Designing a minibinder for hydroxymethylpyrimidine kinase

The target is Campylobacter hydroxymethylpyrimidine kinase: MKNILIIAGSDSAGGAGAQADIKTCEAFGCYSATAITVFVCENTQVTYDISSVPASCVDSQIRGITEELKIDAVKIGMLFDVQTIKVVEKWLPKFNVPIVIDPVCISKSNVKLIKDDAIDALRGILKFATIATPNRYEAQALFHNDFSSLVCDVIVKKHVVNGESIDTLHKKDGSQLNFATALADPFIMHGAGCTFSTAIACCLAQGLSLEESVTKAKNYVYQAIKTGLETKFGKTLLNHKVKI

The starting minibinder is: GRPRRYVDKMQLSRDKYIVIYLYEDIGPEDEEDREYEVVTYGKNGVLKTQELTHKQLIAYLFKYH

In silico complex, binder last:
């Protein structure tokens, strides 16, 4: 069994953040341990509060986990502020395993989710990643859409062509690959991004190639959306229990 | 109503999408003081209109990152 270190926010809705990461690790036969960076107090329709975890507490969580577990891969999700990014930056050089960074900073509607100094700090840790999983707007902000001189492999998430969902992998060697699935309905679901990046981390920990890992992750997310859970608000949560 | 400008559109499903507008009647350069209108469209027109602060918009959009 492979051990995944999750550094991410907590989502009370259960569909995203560390909750999605734990559920994804279970589906892939991995064990997860979590260092929580922020509490997002929400359901899929409304967010009531966002409460930061002190950076020293994030540090203590990572310390406690790494003292007990041999880490086989690291997944980085929402870090939220500069102080937490700096704590993570201290730890990342100590890991000699796959590191997947979901560089959460700009929404799919091109709205900044964190401050500019935090975006700069987030860009600074990408050199430690095996792969970063930005959306198109994050790819612009973090890489200026210039993939000719990458510090890590980068998969730019989701654009739609002829009813297909396409992700584009830009490799450090200059090559690129497209990965496609049908476009699930709904097109966007709470937690899909977190689930995708963690599925990649699980597959890499298990020894799959990057290309195999992206393929499995994309298919898993497609099925999780397609068979999503009906709630009081409709089909609003991923089915993380889909078989791989 | 309040003067506004288009920011973006996000397709949520086959028949449902949102449009995000920034209100222009607020002059501060600080992003935290900005206010937005989010209009949700369904198959038959407008389902919902919301006025959101910057913090509320960030929280709203985190659901879909």
């Amino acid at each position: 069994m492979k051990n995944i270190l999750i550094i991410a926010g907590s989502d009370s809705a259960g569909g995203a953040g560390a909750q999605a990461d734990i559920k994804t690790c279970e589906a892939f036969g991995c064990y997860s341990a979590t260092a929580i960076t922020v509490f997002v107090c929400e359901n899929t329709q409304v967010t009531y509060d966002i409460s930061s975890v002190p950076a020293s507490c994030v540090d203590s969580q990572i310390r406690g986990i790494t003292e007990e577990l041999k880490i086989d891969a690291v997944k980085i999700g929402m870090l939220f502020d500069v102080q937490t990014i700096k704590v993570v930056e201290k730890w990342l050089p100590k890991f000699n395993v796959p590191i997947v960074i979901d560089p959460v900073c700009i929404s799919k509607s091109n709205v900044k989710l964190i401050k500019d100094d935090a975006i700069d700090a987030l860009r600074g840790i990408l050199k430690f990643a095996t792969i970063a999983t930005p959306n198109r707007y994050e790819a612009q902000a973090l890489f200026h859409n210039d993939f000719s001189s990458l510090v890590c492999d980068v998969i730019v998430k989701k654009h739609v062509v002829n009813g297909e969902s396409i992700d584009t992998l830009h490799k450090k060697d200059g090559s690129q690959l497209n990965f496609a699935t049908a476009l699930a309905d709904p097109f966007i679901m709470h937690g899909a991004g977190c689930t995708f990046s963690t599925a990649i981390a699980c597959c890499l920990a298990q020894g799959l190639s990057l290309e195999e890992s992206v393929t499995k992750a994309k298919n898993y997310v497609y099925q999780a959306i397609k068979t999503g859970l009906e709630t009081k608000f409709g089909k609003t949560l991923l089915n993380h229990k889909v078989k791989i | 109503g309040r003067p506004r400008r288009y920011v973006d559109k996000m397709q949520l499903s086959r028949d449902k999408y949102i449009v995000i507008y920034l209100y222009e009647d607020i002059g501060p350069e600080d992003e935290e003081d900005r206010e937005y209108e989010v209009v949700t469209y369904g198959k038959n027109g407008v389902l919902k209109t919301q006025e959101l602060t910057h913090k509320q918009l960030i929280a709203y959009l985190f659901k879909y990152h």

All structures are computer models, and every effect on binding is predicted from them rather than measured.

Q: The starting binder, our working design, has no reliable pose from which to read contacts. Do Asp8His and Leu12Phe, in its first strand, make it a poorer binder?

A: No, it is predicted to be equivalent. The pose remains uncertain, and neither substitution is kept.

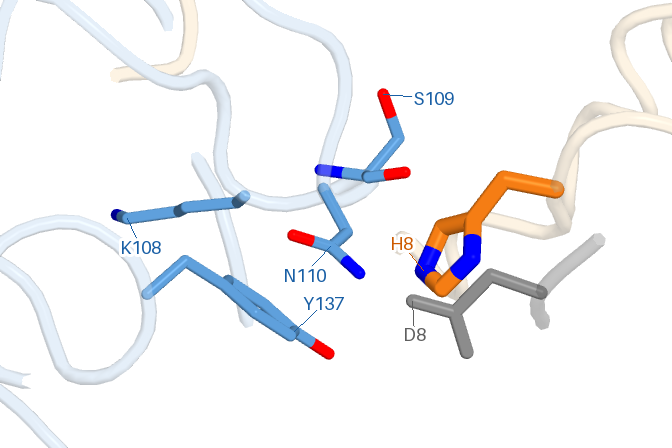
Asp8His near target Lys108 and Asn110, with the old side chain gray, the new one orange and target residues blue. Only one of the repeated predictions is pictured each time, with dashes for its possible hydrogen bonds; the text counts only contacts that most of the models share.

Q: Leu12Val in the first strand and Leu61Asn in the helix, again without known contacts: keep or toss?

A: Either, as predicted binding is about the same. No trustworthy pose emerges, so both leucines stay.

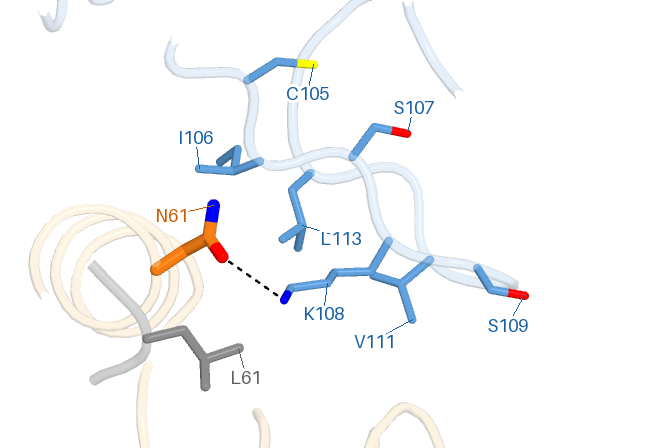
Leu61Asn near target Ile106, Lys108 and Leu113.

Q: Is binding worse or better with Arg14Asp in a loop and Lys48Arg in the fourth strand of this still unplaced binder?

A: Far better, by prediction, and this becomes the working design. A pose emerges, with Arg48 against target Gln45 and Val46, and Asp14 grazing target Phe187. Arginine's broad tip may help seat the strand, but the two effects cannot be separated.

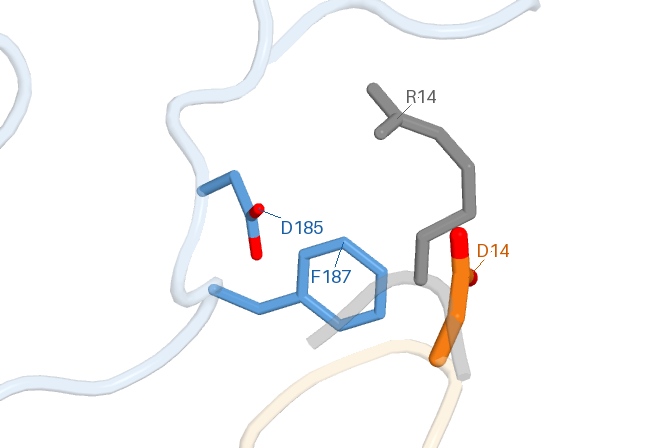
Arg14Asp beside target Asp185 and Phe187.

Q: In the binder's first strand, Val7 rests on target Val111 and Met10 on target Ile188. Do Val7Leu and Met10Tyr compromise recognition?

A: No, modelled recognition is essentially unaffected. Leu7 keeps the same partner and Tyr10 meets target Lys108 instead, apparently an even trade. Neither is adopted.

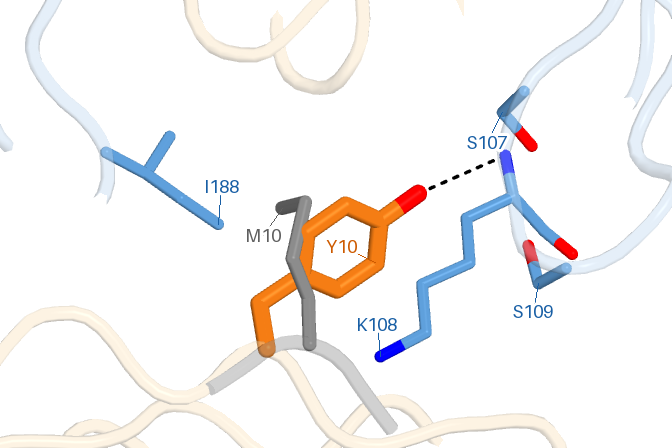
Met10Tyr near target Lys108 and Ile188.

Q: Binder loop residue Glu31 touches target Lys112, while helix residue His54 lies against target Leu113 and hydrogen-bonds to its backbone. Would skipping Glu31Thr and His54Asn mean missing a better binder?

A: Yes, predicted binding improves, and both join the working design. Thr31 settles on target Leu113, Asn54 preserves the hydrogen bond, and binder Val7 gains a backbone hydrogen bond to target Asn110. A small, uncharged threonine may suit the leucine surface, though neither substitution is tested alone.

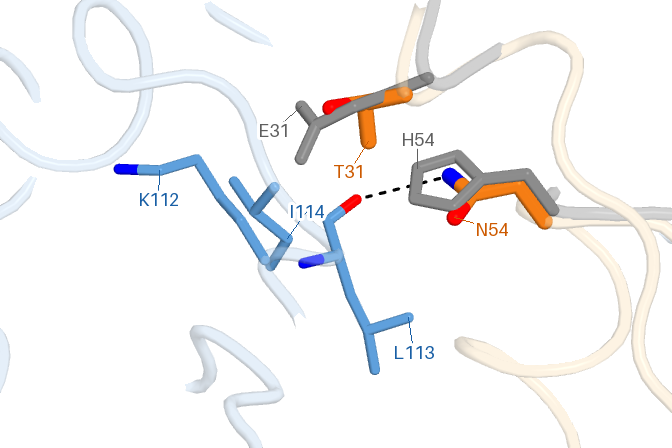
Glu31Thr and His54Asn around target Lys112, Leu113 and Ile114.

Q: Binder Asp14 only brushes target Phe187. Lys63, in the binder's helix, forms a salt bridge with target Glu42 and contacts target Thr44, Thr47, His190 and Gly191. Should Asp14Arg with Lys63Arg be avoided?

A: No, the pair boosts predicted binding and is carried forward. The restored Arg14 lies against target Asp185 and Phe187. Arg63 keeps lysine's contacts and adds hydrogen bonds to the backbone of target Asn43 and Thr44. Arginine's extra donors may help, as may removing a negative charge near Asp185.

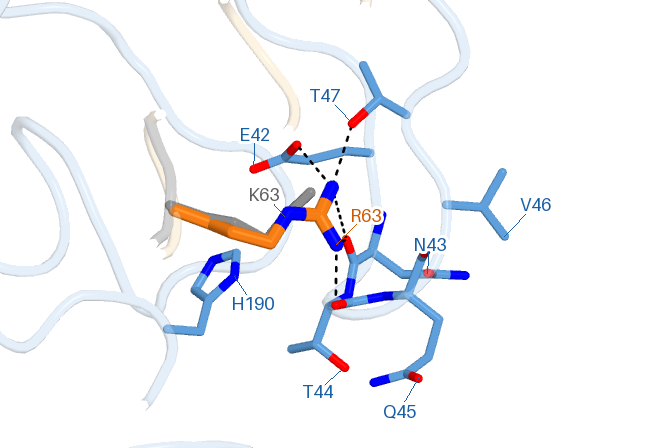
Lys63Arg among target Glu42, Asn43, Thr44, Thr47 and His190.

Q: Binder Leu12 pairs backbone to backbone with target Phe187 and Ile188, and helix residue Lys55 leans on target Phe80. Do Leu12Tyr and Lys55Ala make a poorer binder?

A: No, an equivalent one in the model, and neither is kept. Tyr12 reaches target Pro186 and Lys235 but loses the backbone bond to Ile188, while Ala55 hardly reaches Phe80. Gains and losses may cancel.

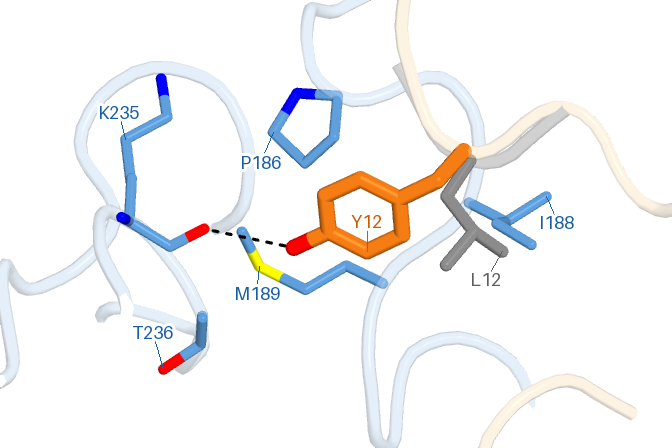
Leu12Tyr beside target Pro186, Ile188 and Lys235.

Q: Binder Thr31 and helix residue Leu57 both touch target Leu113. Thr31Glu with Leu57Ile: keep or toss?

A: Toss; predicted binding worsens. Glu31 merely skims target Lys112, and Ile57 has no lasting contact. Uncovering Leu113 is a likely cause; even an isomer of leucine may have the wrong shape here.

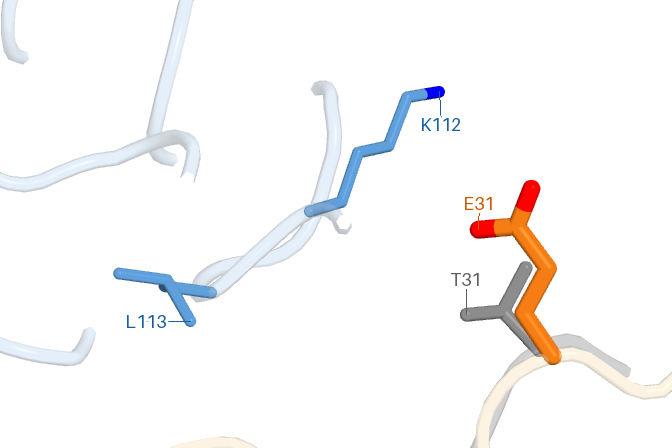
Thr31Glu near target Lys112 and Leu113.

Q: Tyr36, in the binder's third strand, covers target Val111 and Leu113, and helix residue Ala59 sits against target Val40 and Ile50. Is binding worse or better with Tyr36Val and Ala59Tyr?

A: Far worse, by prediction. Val36 loses touch with the target, although Tyr59 adds target Val38, Met78 and Phe80. More contacts need not mean a better fit: the lost ring at 36, crowding at 59, or both could be responsible.

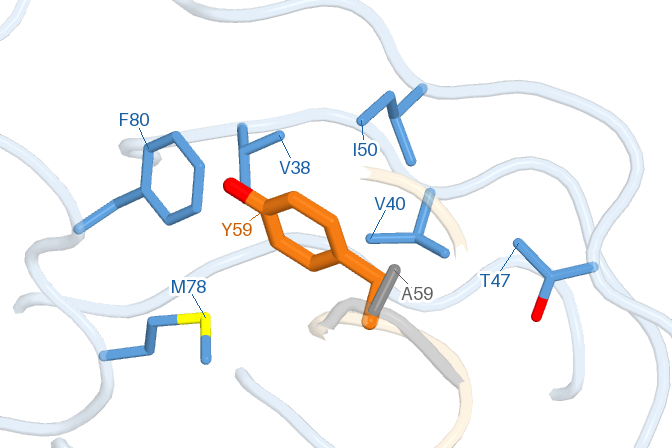
Ala59Tyr among target Val38, Val40, Ile50, Met78 and Phe80.

Q: Binder Arg14 contacts target Asp185 and Phe187, and second-strand Lys16 hydrogen-bonds to target Gln45. Do Arg14Lys and Lys16Arg compromise recognition?

A: No, computed recognition holds steady. Lys14 keeps the same contacts, and Arg16 bonds instead to the backbone of target Phe233. Conserving charge probably makes these swaps mild. The working design stands.

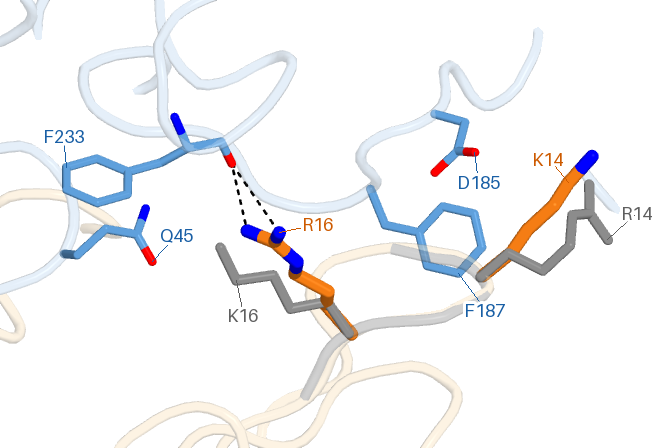
Arg14Lys and Lys16Arg with target Gln45, Asp185, Phe187 and Phe233.

Q: In the binder's helix, Lys55 touches target Phe80, and Phe62 nestles among target Gly17, Met78, Val104 and Cys194. Would dropping Lys55Met and Phe62Glu mean missing a better binder?

A: No, drop them; predicted binding declines. Met55 adds target Ile50, but Glu62 retains only Met78 and Val104. Putting a charge in this largely nonpolar pocket is the likelier cost.

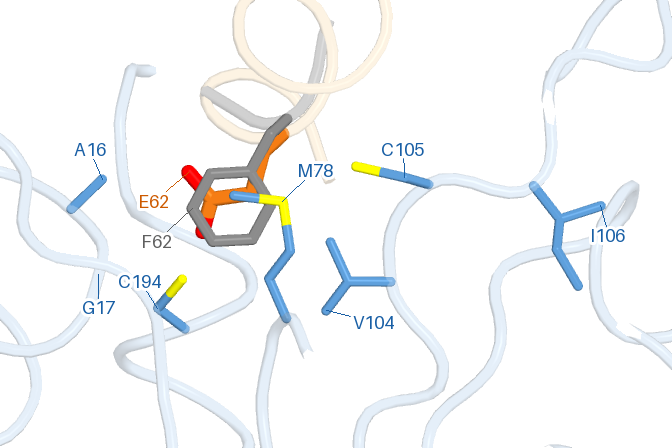
Phe62Glu among target Gly17, Met78, Val104 and Cys194.

Q: Binder Ser13, in the first strand, meets target Pro186, and Leu57 rests on target Leu113. Should Ser13Tyr with Leu57Val be avoided?

A: Yes, modelled binding drops. Tyr13 still meets Pro186, but Val57 scarcely reaches Leu113, and binder Leu12 loses its backbone pairing. Either the shorter side chain or a disturbed strand could explain this.

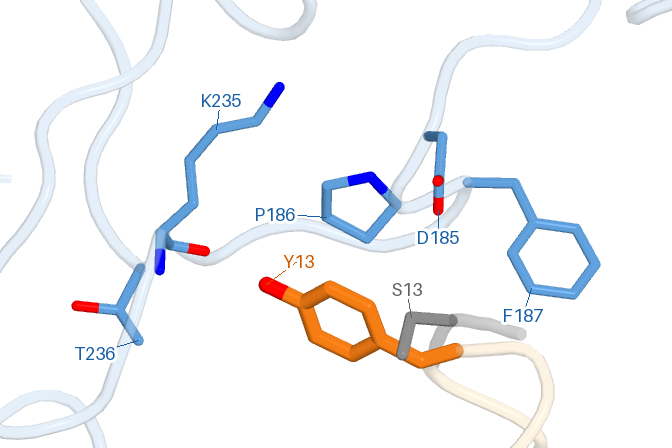
Ser13Tyr beside target Pro186 and Phe187.

Q: Ile20, in the binder's second strand, grazes target Lys108, and Thr31 sits on target Leu113. Do Ile20Lys and Thr31Ile make a poorer binder?

A: Yes, a far poorer one by prediction. Lys20 brushes target Asn110, Ile31 shifts to target Lys112, and binder Val7 and Asp8 lose their packing against Lys108. Repulsion between Lys20 and target Lys108 may contribute.

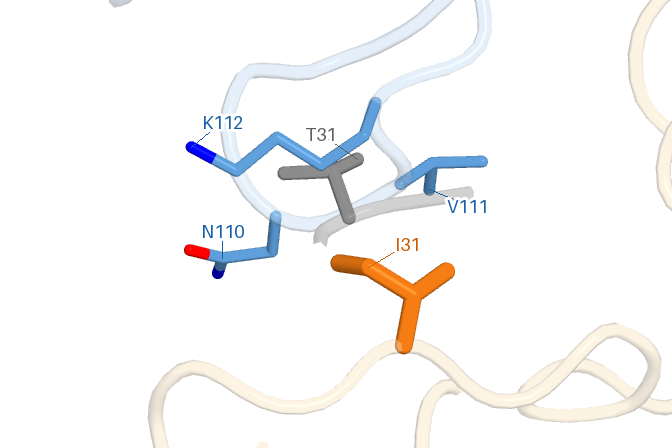
Thr31Ile near target Asn110, Val111 and Lys112, with the earlier binder superposed on the new pose.

Q: Binder Arg5, in the first strand, skims target Asn110 and Val111, while helix residue Ile58 contacts target Ile106, Leu113 and Ile114. Arg5Gln with Ile58Tyr: keep or toss?

A: Either; expected binding is similar, so the working design stays. Gln5 makes no stable contact. Tyr58 keeps isoleucine's partners, adds target Met78, Phe80 and Cys105, and hydrogen-bonds to the backbone of target Val104. The contacts do not explain the lack of gain.

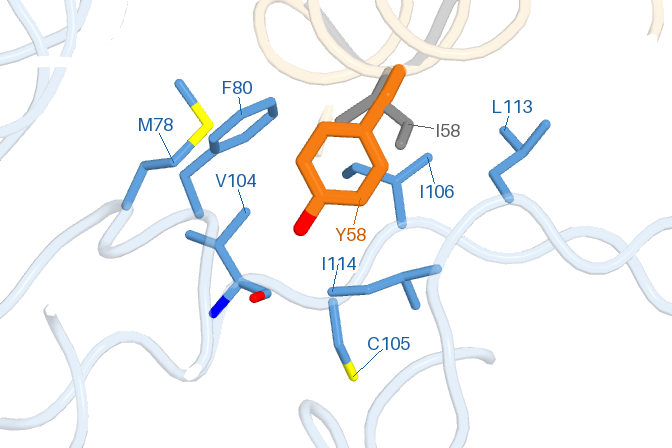
Ile58Tyr among target Met78, Phe80, Val104, Ile106 and Leu113.

Q: Binder loop residue Asp30 has no consistent partner, whereas Leu57 lies against target Leu113. Is binding worse or better with Asp30Arg and Leu57Glu?

A: Far worse in the model, and the binder sits differently. Arg30 finds no partner, and Glu57 only grazes target Ser107. A carboxylate probably cannot replace leucine on this hydrophobic patch.

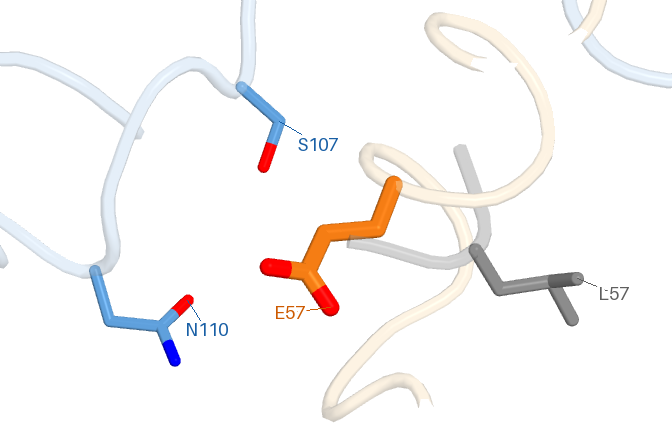
Leu57Glu near target Ser107 and Asn110, with the earlier binder superposed on the new pose.

Q: Binder Leu12 lays its side chain on target Ile188, and Arg63 bonds to target Glu42, Asn43, Thr44 and Thr47. Do Leu12Ala and Arg63Met compromise recognition?

A: Yes, predicted recognition suffers. Both positions keep their backbone-to-backbone bonds, but Ala12 loses the packing. Met63 fits against target Asp11, Ala16, Val40, Glu42 and His190 without arginine's salt bridge or side-chain hydrogen bonds. Either loss could matter.

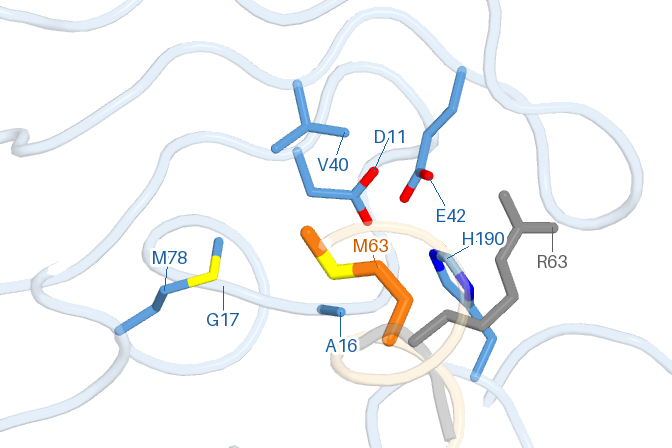
Arg63Met among target Asp11, Val40, Glu42 and His190.

Q: Binder Met10 lightly touches target Lys108 and Ile188, and loop residue Glu32 forms a salt bridge with target Lys115. Would omitting Met10Leu and Glu32Asp mean missing a better binder?

A: No, predicted binding is about the same, and neither is kept. Leu10 stays marginal and Asp32 preserves the bridge, suggesting that either acid serves.

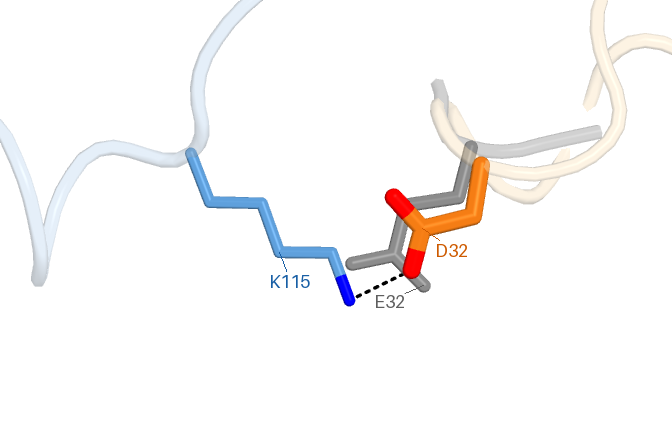
Glu32Asp beside target Lys115.

The best design overall, predicted to bind far better than the start, carries Glu31Thr, Lys48Arg, His54Asn and Lys63Arg: GRPRRYVDKMQLSRDKYIVIYLYEDIGPEDTEDREYEVVTYGKNGVLRTQELTNKQLIAYLFRYH

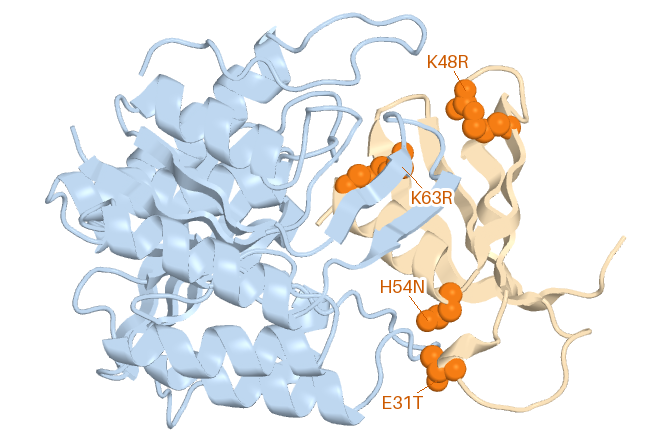
The final complex, with the target pale blue, the binder pale orange and side chains that differ from the start as orange spheres.

What does this target want? The predictions favor a helix that combines hydrophobic packing with a polar anchor: Leu57 and Ile58 against target Leu113, Phe62 in the pocket at target Met78 and Val104, a small Ala59, and Arg63 bonding around target Glu42. Binder Thr31, Tyr36 and Asn54 also gather around Leu113. Elsewhere they favor Arg48 against target Gln45, Leu12 pairing with the backbone of target Phe187 and Ile188, and arginine or lysine at binder position 14.

They disfavor designs with acids at binder positions 57 or 62, isoleucine or valine at 57, glutamate or isoleucine at 31, methionine at 63, or a small residue at 36 combined with a bulky one at 59. Because the substitutions come in pairs, each preference at a single position remains an inference.